# A nanobody at the helical face of a DUF6922 protein

The starting design is a nanobody that rests all three CDR loops and one framework residue against helices of its target, a DUF6922 domain-containing protein from the Microgenomates group.

Target sequence: MSNQTLPEYVTKYFWGDDLSQLSLENNESYIVQTILNIGDQQAVKWLLSAVDRSSIINRLPQLKLTPQSANFWNIYLS

Starting nanobody: QVQLVETGGGLVQPGGSLRLSCTASGFSSGLLAMTWYRQAPGKQRELVAVIDLLGPSINYTDSVRGRFTISRDNTKNMVYLQMNSLKPEDTAVYYCNVFGSSSWGQGTQVTVSS

Predicted complex (target, then binder):
């Protein structure tokens, strides 16, 4: 199952990107990292429904998260 | 806007118990999570406990697992933190919050000292 369209409440975090080329299929780590660091509740809910929780958990050690985001997400997803 | 009021802190001996309460209001519907954080002097605020409201899971930082219990009373918009077997290292100001809020309450001081 994939969601091919990024909603506007998600794409607002990707200023400077070519939105026609931005997709979960090609940019999953980048999108996950960005939303976990700066996404609001709506964007985060979208991410958690669009990407498997286990995929996010497996990526966490490799993501460049702020200390605050890393503290929250490592506990929340544990 | 989001308003948070923490109560229930106090001075307690090691091994003792306290129950913290939080009234949270002004948040949007469909809230993802409710949390307790703490901040000791000179340290960064750290997450202690979280209730995931999208799925029925509860998670804790390792140092409090088995001693602290977060819970929620849906009928009163209240969140609680039951703290048992308290240790001096639990001394901190405790804050509740909701996911996505940049607003913080004044917190409630917990001091564990013999």
């Amino acid at each position: 199952m994939s969601n091919q369209t990024l909603p506007e409440y998600v794409t607002k975090y990707f200023w400077g990107d070519d939105l026609s080329q931005l997709s979960l299929e090609n940019n999953e780590s980048y999108i996950v990292q960005t939303i976990l660091n700066i996404g609001d509740q709506q964007a985060v809910k979208w991410l958690l429904s669009a990407v498997d929780r286990s995929s996010i958990i497996n990526r966490l050690p490799q993501l460049k998260l702020t200390p605050q985001s890393a503290n929250f997400w490592n506990i929340y997803l544990s | 806007q989001v308003q948070l009021v923490e109560t229930g802190g106090g001075l307690v001996q090691p091994g003792g118990s306290l129950r913290l309460s939080c009234t949270a209001s002004g948040f949007s519907s469909g809230l993802l999570a409710m949390t307790w954080y703490r901040q000791a002097p000179g340290k960064q605020r750290e997450l202690v406990a979280v209730i995931d409201l999208l799925g029925p899971s509860i998670n804790y930082t390792d140092s409090v697992r088995g001693r602290f219990t977060i819970s929620r009373d849906n009928t009163k918009n209240m969140v609680y933190l039951q703290m048992n077997s308290l240790k001096p290292e639990d001394t901190a100001v405790y804050y509740c919050n909701v996911f996505g809020s940049s607003s913080w309450g004044q917190g409630t001081q917990v001091t564990v000292s013999s």

Every structure and binding verdict here comes from computation, not experiment. Numbering is sequential along each chain, with no antibody scheme.

In CDR1, the backbones of Gly30 and Leu32 hydrogen-bond to target Lys45 and Gln41, respectively. Binder Leu32, Ala33, Val50 and Asp52 surround target Tyr76, while framework Leu47 lies against target Phe72 and Ile75. From CDR3, Phe99 meets target Gln41, Val44, Phe72 and Trp73.

All changes are in the binder. Each mutant is built from and compared with the parent, the best design so far.

## Around target Tyr76 and Phe72

Problem: What does Ala33Ser + Leu54Ile do?

Solution: The mutant is far inferior by the score. In the parent, Ala33 touches target Tyr76 and Leu54 touches target Lys45; the mutant has no reliable docked structure. A hydroxyl beside the ring or a differently branched side chain could disturb packing, but neither is tested alone.

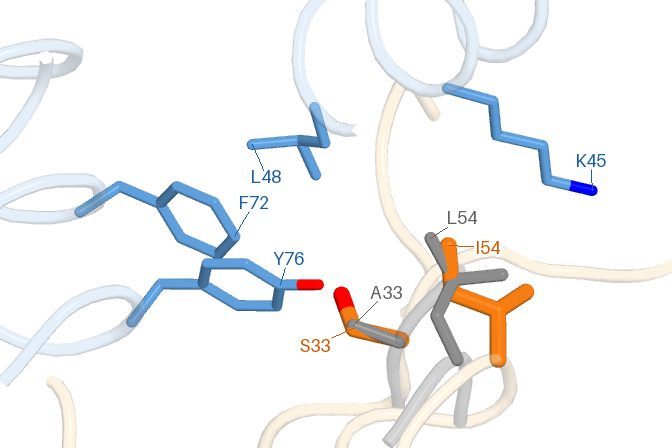
Ala33Ser + Leu54Ile near target Lys45 and Tyr76, with old side chains gray, new ones orange and target residues blue. Throughout, dashed lines are the polar contacts of just the one model drawn; the text goes by what most predictions agree on, which may be fewer bonds.

Problem: How does Asp52Leu + Phe99Gly fare?

Solution: By the score it is far inferior, and its placement is uncertain. Leucine cannot make Asp52's hydrogen bond to target Tyr76, and glycine removes the ring lying against target Phe72 and Trp73. Either loss might suffice.

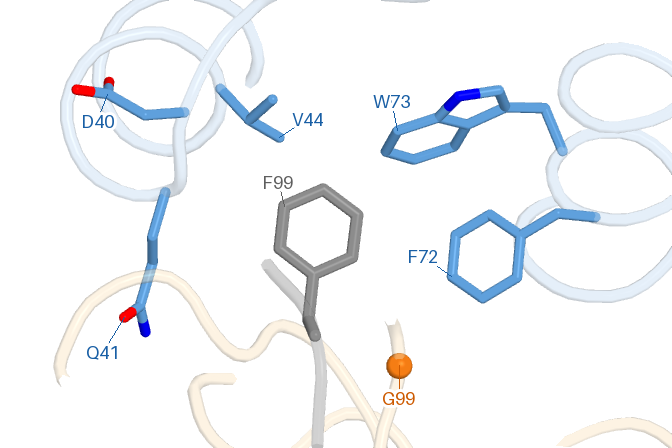
Phe99Gly beside target Val44, Phe72 and Trp73.

Problem: What about Leu31Asn + Val50Tyr?

Solution: This pair is also far inferior, with no dependable complex. Leu31 only grazes the target, whereas Val50 sits against target Tyr76, so crowding by the larger tyrosine is one plausible cause.

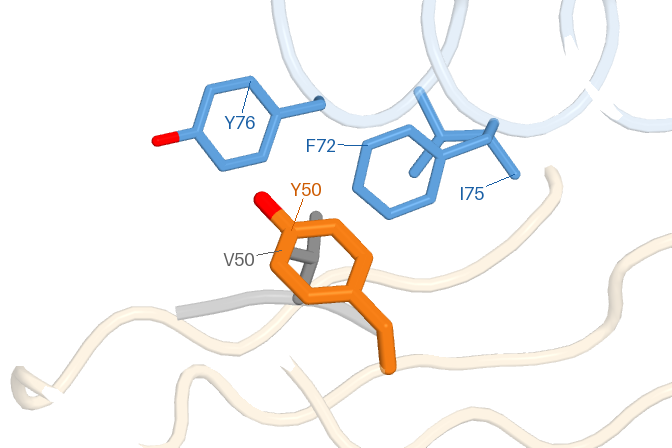
Val50Tyr beside target Phe72, Ile75 and Tyr76.

Problem: What happens with Thr35Ile alone?

Solution: The score rates it far inferior. Thr35 only brushes target Phe72, yet the mutant cannot be placed confidently. So light a contact does not explain so large a loss.

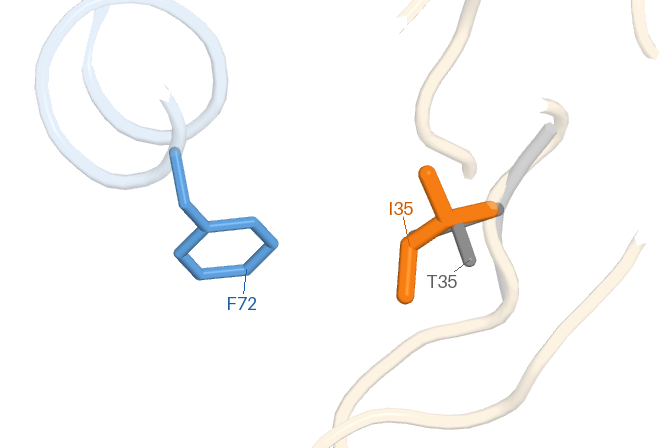
Thr35Ile next to target Phe72.

## From target Gln41 across the aromatic patch

Problem: How does Leu31Phe compare?

Solution: It is level with the parent and is not kept. Where leucine skims target Gln41 and Lys45, phenylalanine packs against Gln41 and adds a backbone hydrogen bond to it. Extra contact need not improve predicted binding.

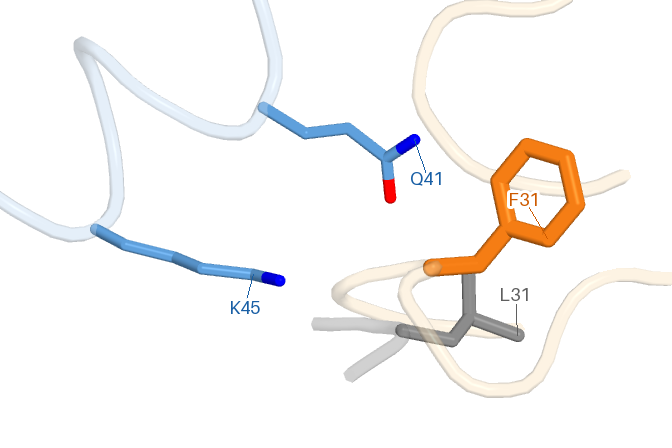
Leu31Phe near target Gln41 and Lys45.

Problem: What follows from Val50Ile + Asp52Glu?

Solution: A far inferior design results, without a trustworthy pose. Both original residues touch target Tyr76, and each replacement adds a carbon. The chemistry is conserved, which suggests that space or hydrogen-bond geometry is limiting.

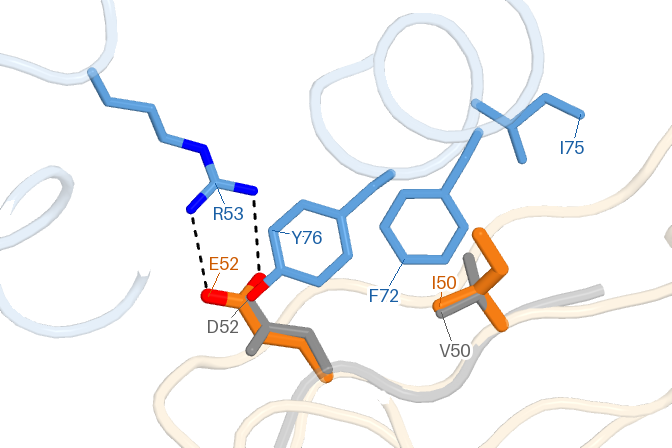
Val50Ile + Asp52Glu around target Ile75 and Tyr76.

Problem: Where does Leu31Val + Phe99Leu stand?

Solution: It is far inferior by the score, and no clear binding mode emerges. Leucine is hydrophobic but lacks the flat face that Phe99 offers target Phe72 and Trp73. That may matter, although Val31 could contribute.

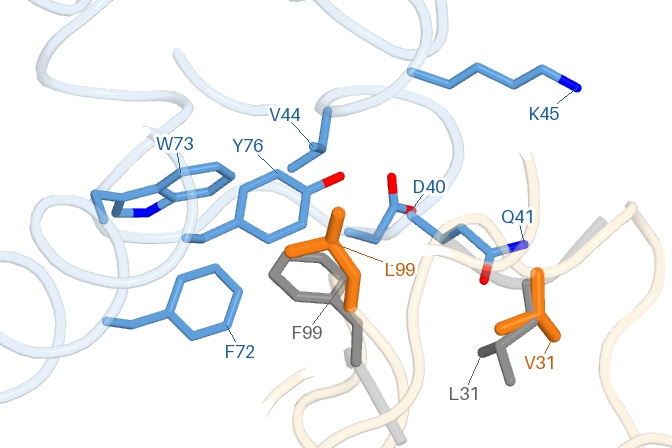
Leu31Val + Phe99Leu with target Gln41, Phe72 and Trp73.

Problem: What comes of Leu32Asn + Thr35Leu + Leu54Ile + Phe99Tyr?

Solution: Together they are far inferior, leaving the docking unresolved. Polar groups enter where Leu32 meets target Tyr76 and Phe99 meets target Trp73, possibly spoiling nonpolar packing. With four changes, the cause stays open.

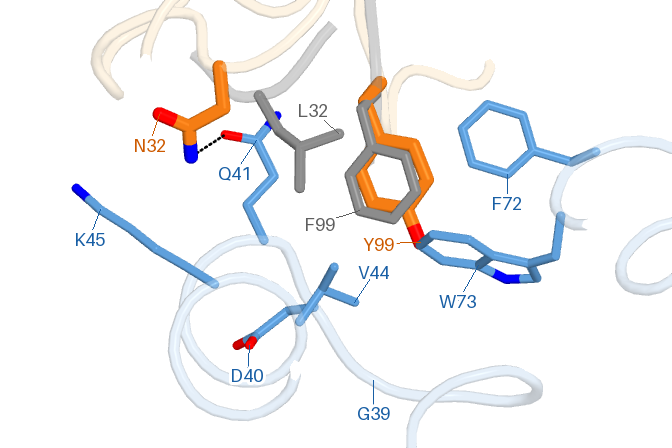
Leu32Asn + Phe99Tyr with target Gln41, Lys45 and Trp73.

Problem: And Leu32Ile by itself?

Solution: The score is essentially unchanged, so the parent stays. Isoleucine keeps the backbone hydrogen bond to target Gln41, while its packing shifts from target Gln41, Lys45 and Tyr76 to Val44 and Lys45. A similar aliphatic group appears acceptable here.

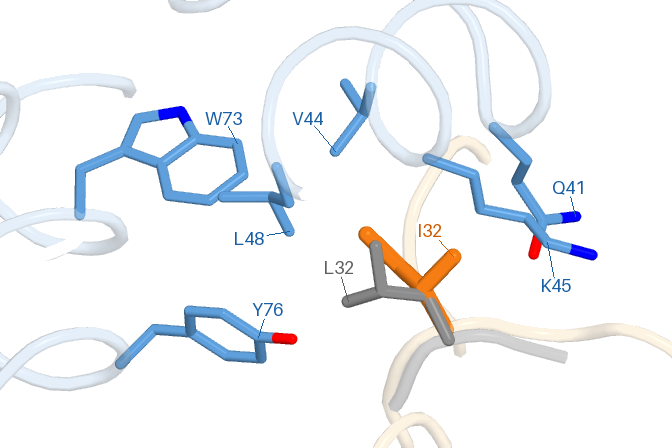
Leu32Ile among target Gln41, Val44, Lys45 and Tyr76.

Problem: What is the effect of Asn59Asp + Phe99Leu?

Solution: The mutant proves far inferior and lacks a convincing pose. Asn59 hydrogen-bonds to target Ser78 and the backbone of Tyr76, and aspartate lacks its amide donor. Phe99Leu is shared with an earlier loss, which casts suspicion on it without isolating it.

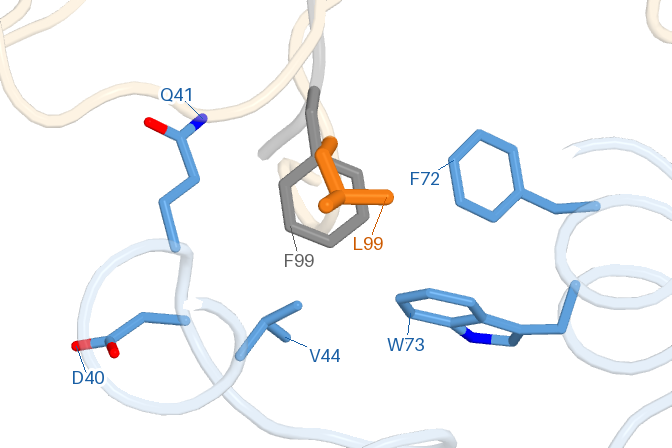
Phe99Leu facing target Val44, Phe72 and Trp73.

## Target Lys45 and Arg53

Problem: What does Gly30Asp bring?

Solution: It is superior by the score and becomes the parent. Asp30 retains glycine's backbone hydrogen bond to target Lys45, adds one to target Gln41, and forms a salt bridge with Lys45. Pairing a carboxylate with that positive charge probably helps.

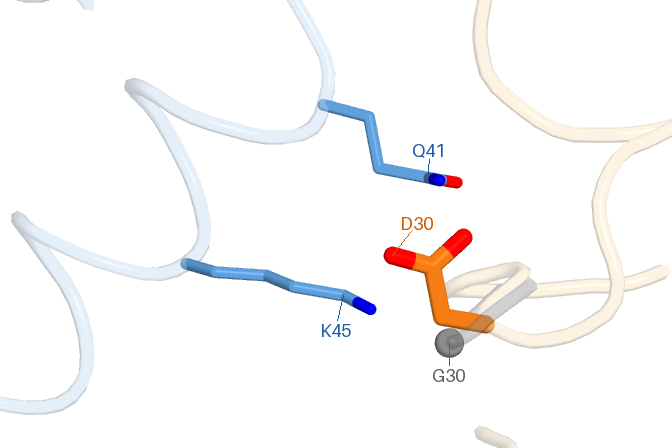
Gly30Asp beside target Gln41 and Lys45.

Problem: How does Asp30Gln + Leu54Lys perform?

Solution: Against the new parent it is far inferior. Gln30 keeps the backbone bonds but loses the salt bridge, and Lys54 puts a positive charge near target Lys45, where leucine had packed. Lost attraction and added repulsion may both count.

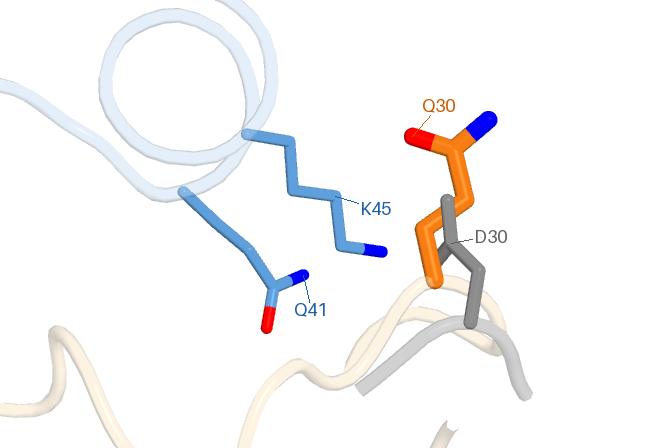
Asp30Gln beside target Gln41 and Lys45.

Problem: What about Asp30Glu + Leu32Val + Thr35Leu + Asp52Arg?

Solution: By the score this is far inferior, with no reliable placement. A long, positive arginine replaces the short acid bonded to target Tyr76, and the sensitive Thr35 is altered too. Both are suspects, and the other changes cannot be cleared.

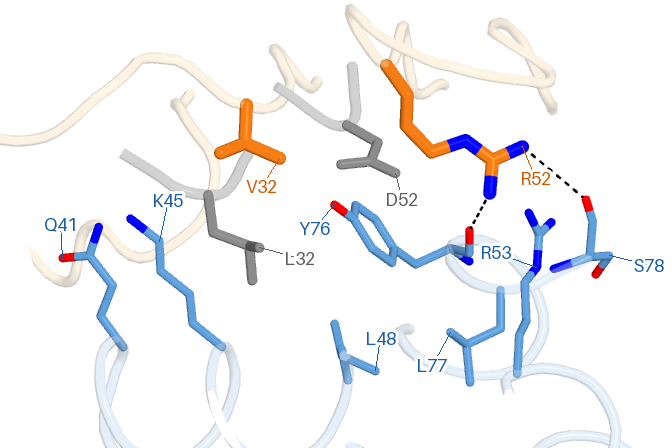
Leu32Val + Asp52Arg near target Lys45, Arg53 and Tyr76.

Problem: What does Ser57Lys do?

Solution: It roughly ties with the parent and is dropped. Serine has no lasting target contact; lysine hydrogen-bonds to the backbone of target Ser78 but approaches the positive target Arg53. The two effects may cancel.

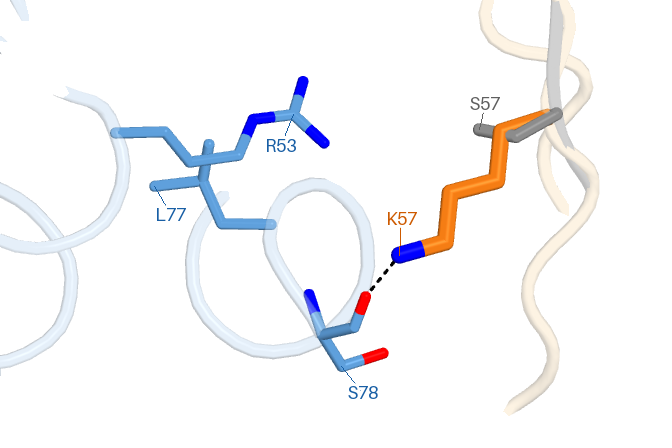
Ser57Lys near target Arg53 and Ser78.

## The CDR loops and the interface rim

Problem: How does Leu31Tyr + Leu32Glu + Asp52Ile + Leu54Phe turn out?

Solution: It is far inferior by the score. Glu32 gains a salt bridge to target Lys45, Phe54 spreads along that helix, and Tyr31 merely grazes target Gln41. However, Ile52 touches target Tyr76 without a hydrogen bond, Asp30 loses its backbone bond to Lys45, and Asn59 releases target Ile75 and Ser78. The new contacts seem to come at the expense of more useful ones.

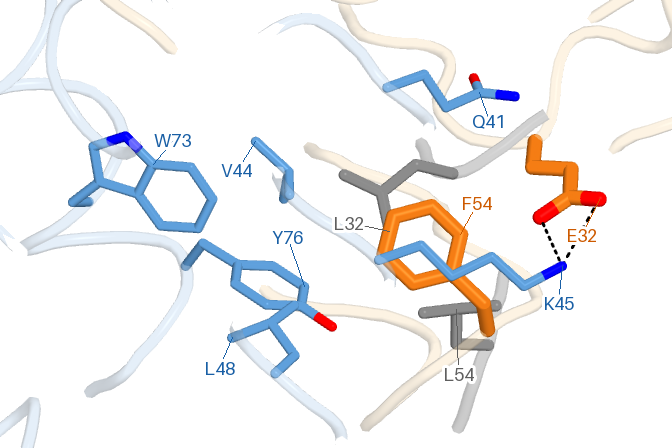
Leu32Glu + Leu54Phe with target Gln41, Val44, Lys45 and Leu48.

Problem: What results from Val50Ile + Asn59Gly?

Solution: The pair scores as far inferior. Ile50 extends its packing from target Tyr76 to Phe72 and Ile75, but Gly59 gives up asparagine's hydrogen bonds, and binder Leu47 loses its backbone bond to target Asn71. Broader packing apparently cannot replace these polar links.

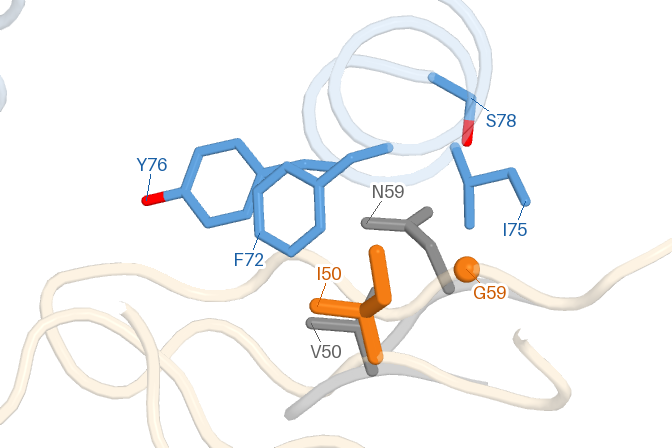
Val50Ile + Asn59Gly with target Phe72, Ile75, Tyr76 and Ser78.

Problem: Where does Leu31Thr + Gly55Ser land?

Solution: Superior by the score, it takes over as parent. Thr31 hydrogen-bonds to target Gln41, which leucine hardly reached, and Ser55 bonds to target Arg53, where glycine had no steady contact. Binder Leu32 also gains a backbone bond to target Tyr76, and Val50 reaches target Ile75. Small hydroxyl groups seem to suit this polar rim, though their contributions cannot be separated.

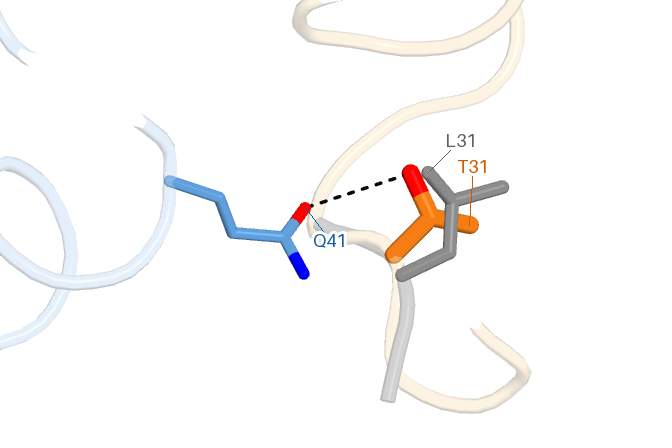
Leu31Thr beside target Gln41.

Problem: What happens with Leu54Glu + Pro56Glu + Ile58Lys + Gly100Arg?

Solution: The mutant is superior by the score, and all four changes are kept. Glu54 replaces leucine's packing against target Lys45 with a salt bridge, while Asp30 loses its own bridge and its hydrogen bonds to target Gln41. Unlike the unengaged glycine, Arg100 lies against target Ile38 and hydrogen-bonds to the backbones of target Ile35, Leu36 and Gly39. Carbonyls exposed at a helix end suit arginine's donors. Positions 56 and 58 make no steady contact before or after, so Glu54 and Arg100 are the likelier contributors, though neither is isolated.

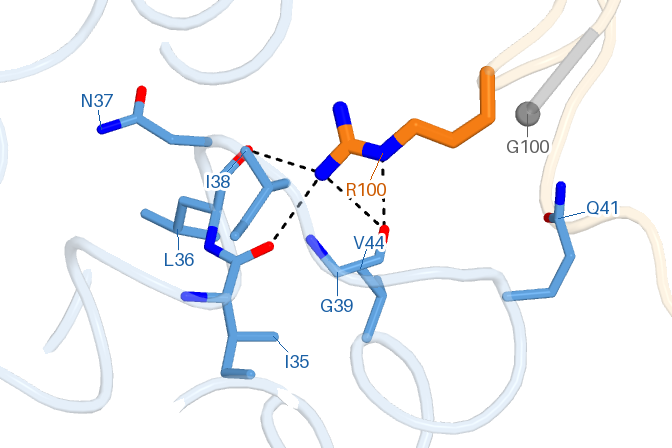
Gly100Arg beside target Ile35, Leu36, Ile38 and Gly39.

## The whole interface

The best design carries Gly30Asp + Leu31Thr + Leu54Glu + Gly55Ser + Pro56Glu + Ile58Lys + Gly100Arg. It is far superior to the start by the score, and its interface is confidently predicted.

Final nanobody: QVQLVETGGGLVQPGGSLRLSCTASGFSSDTLAMTWYRQAPGKQRELVAVIDLESESKNYTDSVRGRFTISRDNTKNMVYLQMNSLKPEDTAVYYCNVFRSSSWGQGTQVTVSS

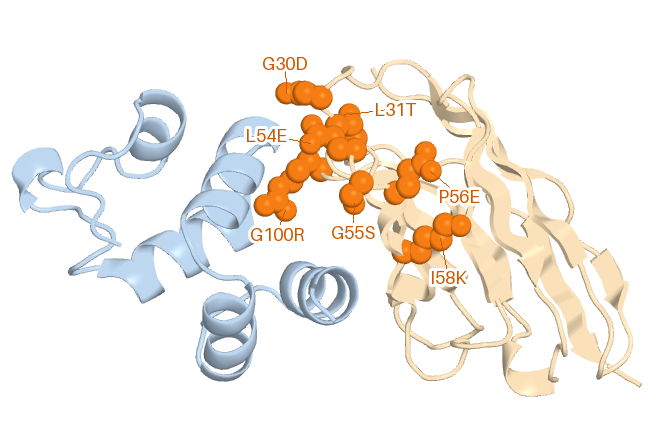
The final complex, with the target pale blue, the binder pale orange and side chains that differ from the start as orange spheres.

The predictions favor preserving the binder's core: aromatic Phe99 against target Phe72 and Trp73, leucine or isoleucine at 32, and Thr35, Leu47 and Val50 along the helix bearing target Phe72. Short, polar Asp52 and Asn59 supply hydrogen bonds around target Tyr76. Much of this evidence comes from combined changes, and Leu47 is never varied.

Around that core, they favor acids at binder positions 30 and 54 near target Lys45, small hydroxyl side chains at 31 and 55, and arginine at 100 reaching the target backbone. They disfavor isoleucine at binder position 35, and combinations that replace Phe99, enlarge Val50, alter Asp52 or Asn59, or bring positive charge beside target Lys45.